# Designing a minibinder against a Uma2 family endonuclease

The starting design is a 63-residue minibinder that rests mainly on its fourth helix against its target, a Uma2 family endonuclease from an Omnitrophica bacterium.

Target sequence: MPVQTQPYGAFRAEDLLAPGMPEKFVEIIEGELVTMTPAGRFHNRVALRLHLLLSEFCGKRHGLDMGGDNEGFLIERRPDILLSPDASLFRRRPESESPWLEFAPEVAVEVLSPSNTPAEIAYKTAKYFQAGSEQVWIVDPEKRSLEFIHKDGRRVRVEGDEVAMGEGLAEGLEVDLKALFAKP

Starting design: MRERIEKILKNMPDVSEEDKERILSLLDTKTPEEVLEQFEEEGKAELFARVQFRVEIIEARRQ

At the centre, binder F53 lies among the target's I29, A119, E120, Y123 and K124. Binder L36, A49 and Q52 lean on the target helix that begins at P118, while binder I57 covers the target's strand residues I29 and V34. Around them, binder E46, R50 and R61 form salt bridges with target K127, E30 and E32, respectively, and binder E56 hydrogen-bonds to target T117.

All structures and changes in binding described here are computed, with none measured in a laboratory. Each design is made from the best design so far and compared with it, and its mutations are kept only if it comes out ahead.

1. What happens with E46R/R50A/I57W? Prediction: the design comes out far behind the start. No reliable placement emerges, so any explanation rests on the old contacts. Arginine at binder position 46 would face the like-charged target K127, alanine cannot bridge to target E30, and tryptophan may crowd target I29 and V34. Any of these could contribute.

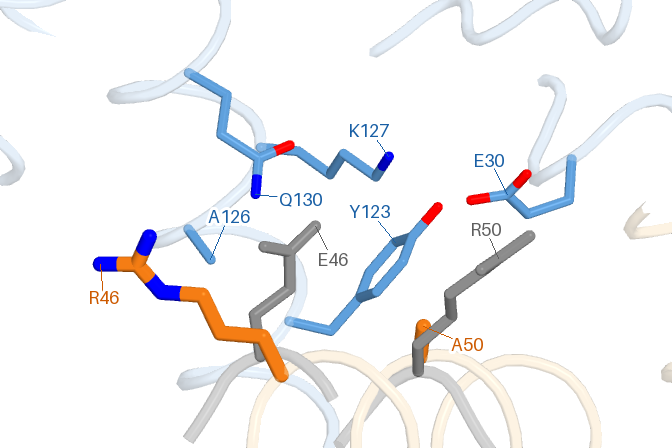
E46R and R50A are shown with target E30, Y123, A126, K127 and Q130, with old side chains gray, new ones orange and target residues blue. Each close-up shows one of several predicted models, with close polar atoms joined by dashes; some don't hold up in repeat predictions, and the text doesn't count them.

2. How does E33D/Q52A fare? Prediction: it is expected to be a weaker binder. Binder Q52 rests against target A119, which the shorter alanine hardly reaches, and the new D33 only grazes target P118. Binder R50 also stops packing against target E30, so a looser fit is a plausible cause.

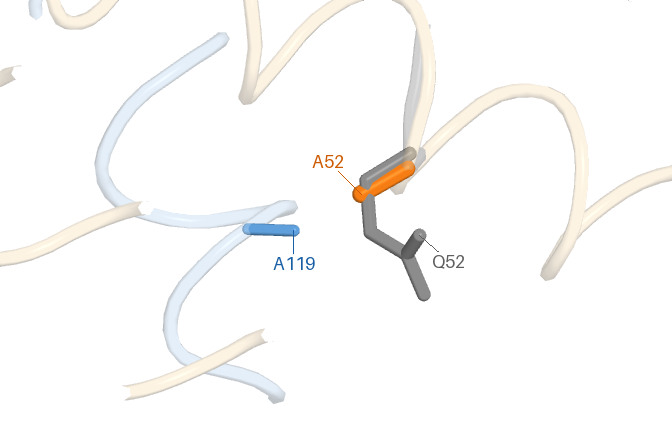
Q52A is shown beside target A119.

3. What should we expect from E46D/E56Q/R61W? Prediction: a much weaker binder, with no dependable position on the target. Aspartate keeps the charge of binder E46 but may fall short of target K127 and Q130. Glutamine could still hydrogen-bond to target T117, whereas tryptophan cannot replace arginine's salt bridge to target E32.

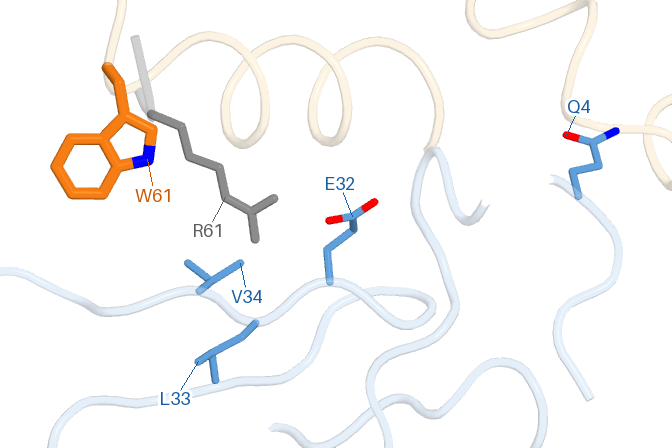
R61W is shown with target Q4, E32, L33 and V34.

4. Where does F53Y/R61L land? Prediction: behind the starting design. Tyrosine keeps most of phenylalanine's neighbours but loses target K124. Leucine gives up both the salt bridge to target E32 and the hydrogen bond to the backbone of target L33, neither of which a hydrocarbon side chain can make. New contacts from binder P13 and R54 to target P7 apparently do not compensate.

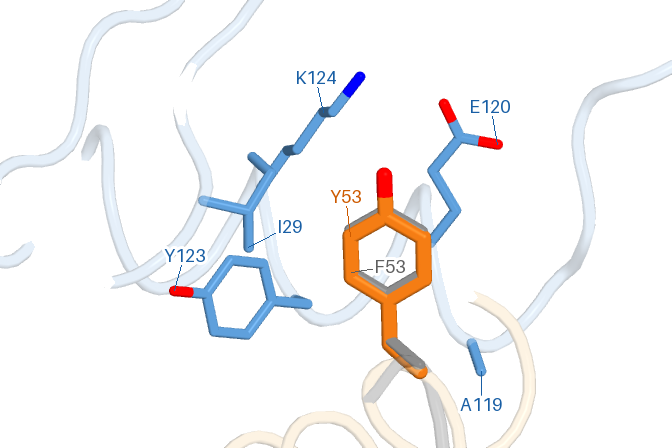
F53Y is shown among target I29, A119, E120, Y123 and K124.

5. Does E46N/R54V/R61V help or hurt? Prediction: it falls far behind, and its placement is uncertain. The mutations remove the binder charges that pair with target K127 and E32, and shorten the side chain lying against target Y8. Valine is also a poor helix former, so the main binding helix may suffer.

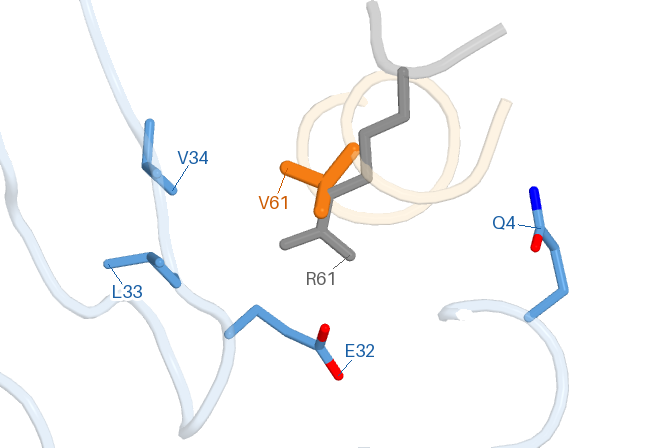
R61V is shown with target Q4, E32, L33 and V34.

6. What about N11S/E33D/R61K? Prediction: it comes out ahead and becomes the best design so far. Lysine packs less against target E32 than arginine does, but keeps the salt bridge and the hydrogen bond to the backbone of target L33. Binder S11 brushes target T5 and P7 instead of Y8, and binder D33 grazes target P118. These contacts do not clearly explain the gain. Since E33D also appears in design 2, its own effect remains open.

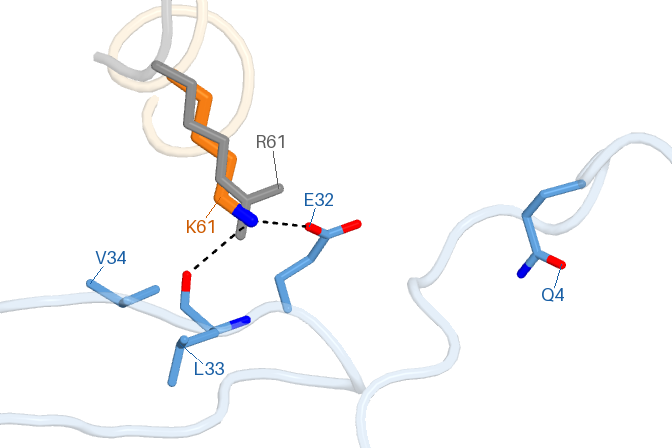
R61K is shown with target Q4, E32, L33 and V34.

7. What does K7E/I8M do? Prediction: it gives a stronger binder, and both mutations are carried forward. These positions in the binder's first helix have no lasting contact with the target, before or after. Elsewhere, binder P13 settles against target P7, and binder R54 moves its salt bridge from target E32 to E30. The benefit may be indirect, perhaps through a small shift in how the helices sit.

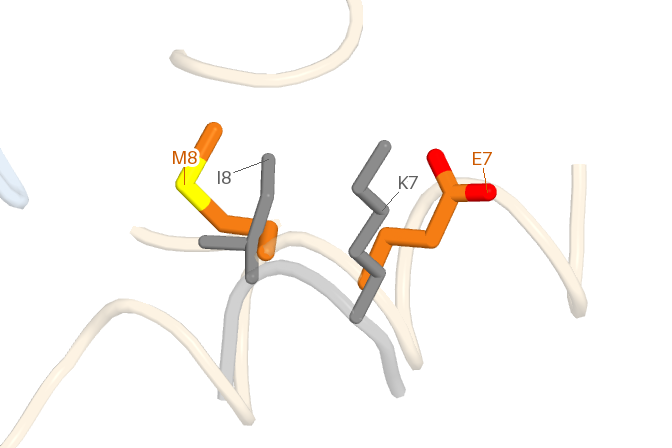
K7E and I8M are shown, with no target residue near enough to draw.

8. How does F53W/I57L compare? Prediction: it is far behind the best design so far. Tryptophan keeps phenylalanine's contacts and also reaches target K124, but leucine loses target I29, and binder K61 lets go of target E32 and L33. Although salt bridges form elsewhere, the larger ring or the differently branched leucine may displace the end of the helix from the target's strands.

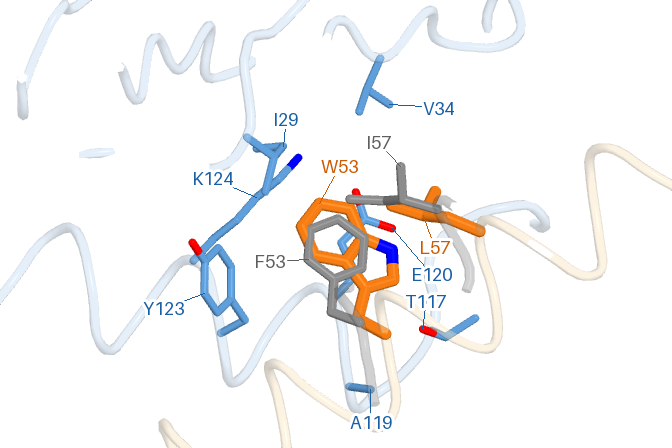
F53W and I57L are shown with target I29, V34, T117, A119, E120, Y123 and K124.

9. What follows from L36A/E40T? Prediction: a much weaker binder is expected. In the binder's third helix, L36 covers target P118 and A119, and E40 lightly touches target A122. Neither shorter replacement holds a contact, and binder P13, A49 and R50 lose some packing too. The leucine probably provides a hydrophobic support beside the main helix.

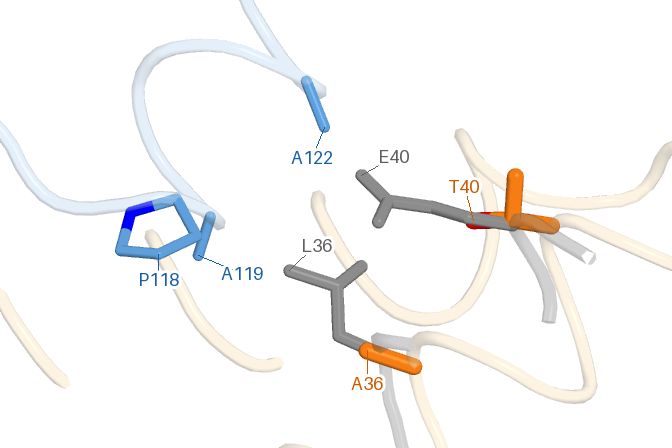
L36A and E40T are shown with target P118, A119 and A122.

10. Where does E46T/R50F/F53M stand? Prediction: far behind, without a trustworthy bound arrangement. In the best design so far, binder E46 hydrogen-bonds to target Q130, binder R50 pairs with target E30, and binder F53 lies against target I29 and Y123. Losing reach, charge and the central ring together probably removes too much of the interface.

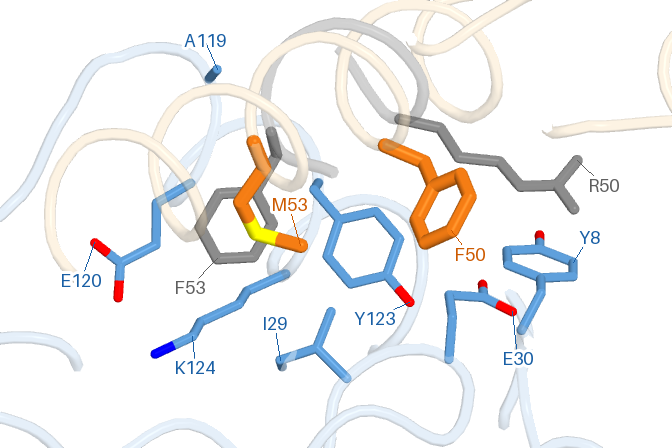
R50F and F53M are shown with target Y8, I29, E30, A119, E120, Y123 and K124.

11. And K44R/Q52A/F53K? Prediction: this is expected to be a far weaker binder, and it finds no convincing position. Binder K44 has no stable target contact to lose, while Q52A shortens a side chain resting on target A119. A likely difficulty is the charged lysine in the largely nonpolar site around target I29 and Y123, though its effect is not isolated.

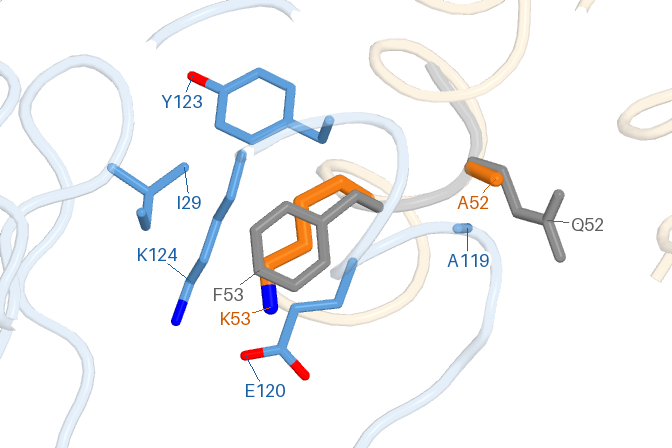
Q52A and F53K are shown with target I29, A119, E120, Y123 and K124.

12. What comes of V55A/I58A? Prediction: it comes out ahead and is now the best design so far. Both positions lie in the binder's fourth helix, and neither holds on to the target before or after, so contacts do not explain the result. Alanine favors a helix more than valine or isoleucine does, which might steady the neighbouring interface residues.

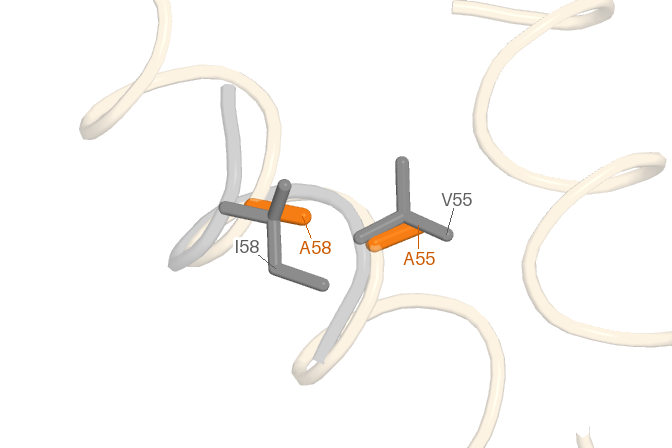
V55A and I58A are shown, with no target residue near enough to draw.

13. How does E40L/A49I/R54N turn out? Prediction: it finishes far behind. Binder R54 has a salt bridge to target E30 and a hydrogen bond to the backbone of target P7, while asparagine manages only a hydrogen bond to that glutamate. Binder L40 finds no lasting contact. Binder I49 still meets target A122 and Y123, but its bulk may lift the helix, which would fit binder E46 losing its packing against target A126.

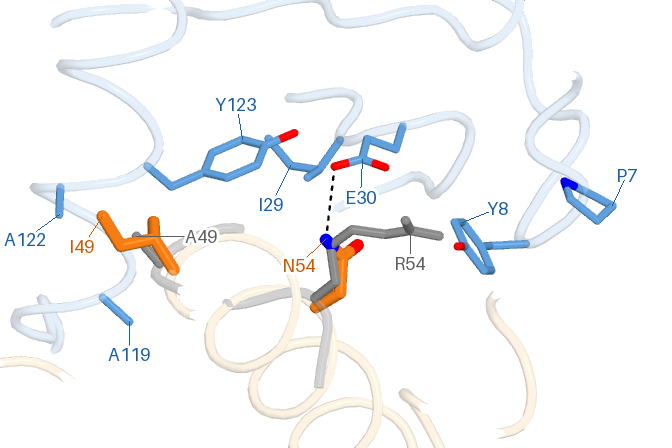
A49I and R54N are shown with target P7, Y8, I29, E30, A119, A122 and Y123.

14. Which way does S11D/E56M go? Prediction: toward a weaker binder. Methionine still lies against target T117 but loses glutamate's hydrogen bond, suggesting that this threonine prefers a polar partner. Binder position 11 merely trades a faint contact with target P7 for one with Y8, although its new charge could also matter.

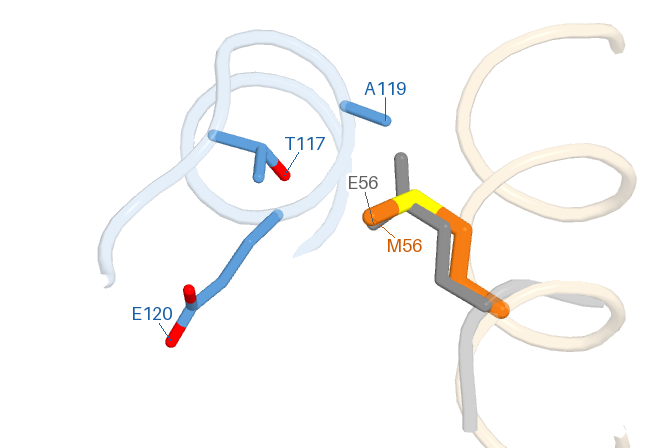
E56M is shown with target T117, A119 and E120.

15. What is the effect of D14I/Q52V/F53M? Prediction: the design drops far behind. Binder loop position 14 loses its slight touch on target Y8, and valine maintains contact with target A119. Methionine keeps target I29, E120 and Y123 but no longer reaches A119 or K124. A flexible chain probably fills this site less well than a flat ring.

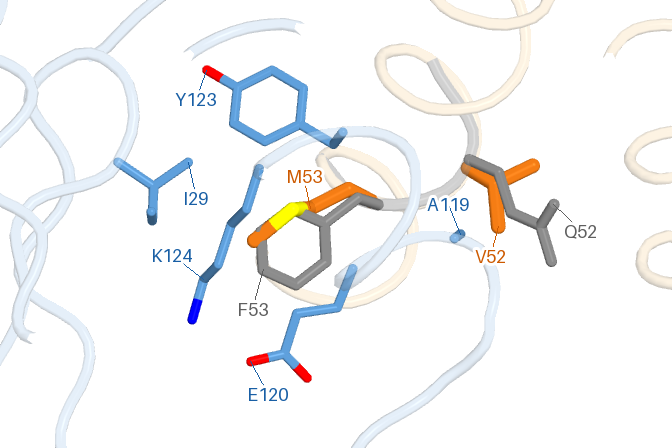
Q52V and F53M are shown with target I29, A119, E120, Y123 and K124.

16. What do we get from R50A/E56L? Prediction: a weaker binder than the best design so far. Alanine still touches target Y123 and leucine still touches target T117, but the hydrogen bond to that threonine disappears. Target E30 also loses its salt bridges to binder positions 50 and 54. Nonpolar contact alone seems a poor substitute at these polar sites.

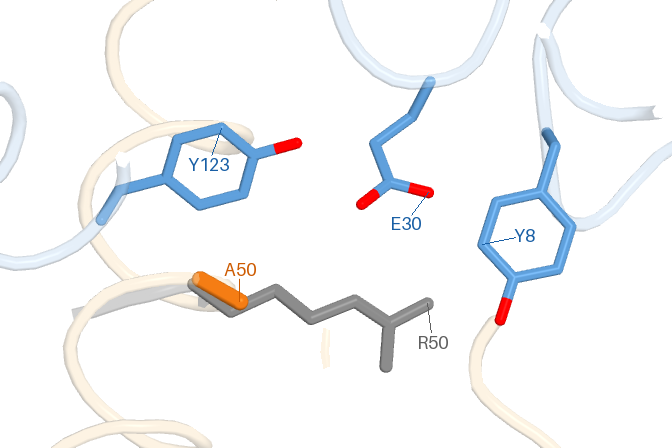
R50A is shown with target Y8, E30 and Y123.

The best design overall is design 12, which carries K7E/I8M/N11S/E33D/V55A/I58A/R61K. It comes out far ahead of the start in the prediction, and its interface is modelled with confidence.

Final design: MRERIEEMLKSMPDVSEEDKERILSLLDTKTPDEVLEQFEEEGKAELFARVQFRAEIAEAKRQ

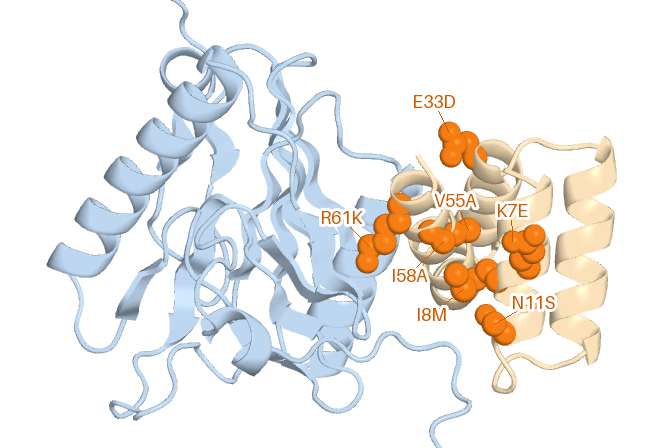
The final complex is shown with the target pale blue, the binder pale orange and the side chains that differ from the start as orange spheres.

What, then, does this target want from a binder? Because every design changes several residues, the preferences at single positions are inferences. The predictions favor a closely fitted nonpolar centre: binder F53 against target I29, A119 and Y123, binder I57 on target I29 and V34, binder L36 on target P118 and A119, and the small binder A49 against target A122 and Y123. Binder Q52 adds packing on target A119.

Around that centre, they favor long polar side chains. Glutamates at binder positions 46 and 56 hydrogen-bond to target Q130 and T117, arginines at binder positions 50 and 54 pair with target E30, and binder K61 meets target E32 and the backbone of L33.

Designs that replace the central phenylalanine, trim the supporting leucine or remove these charges all come out behind in the prediction, so those are the changes to avoid. The predicted gains come with conservative mutations at the edge of the interface and with mutations away from it, including alanines in the main helix.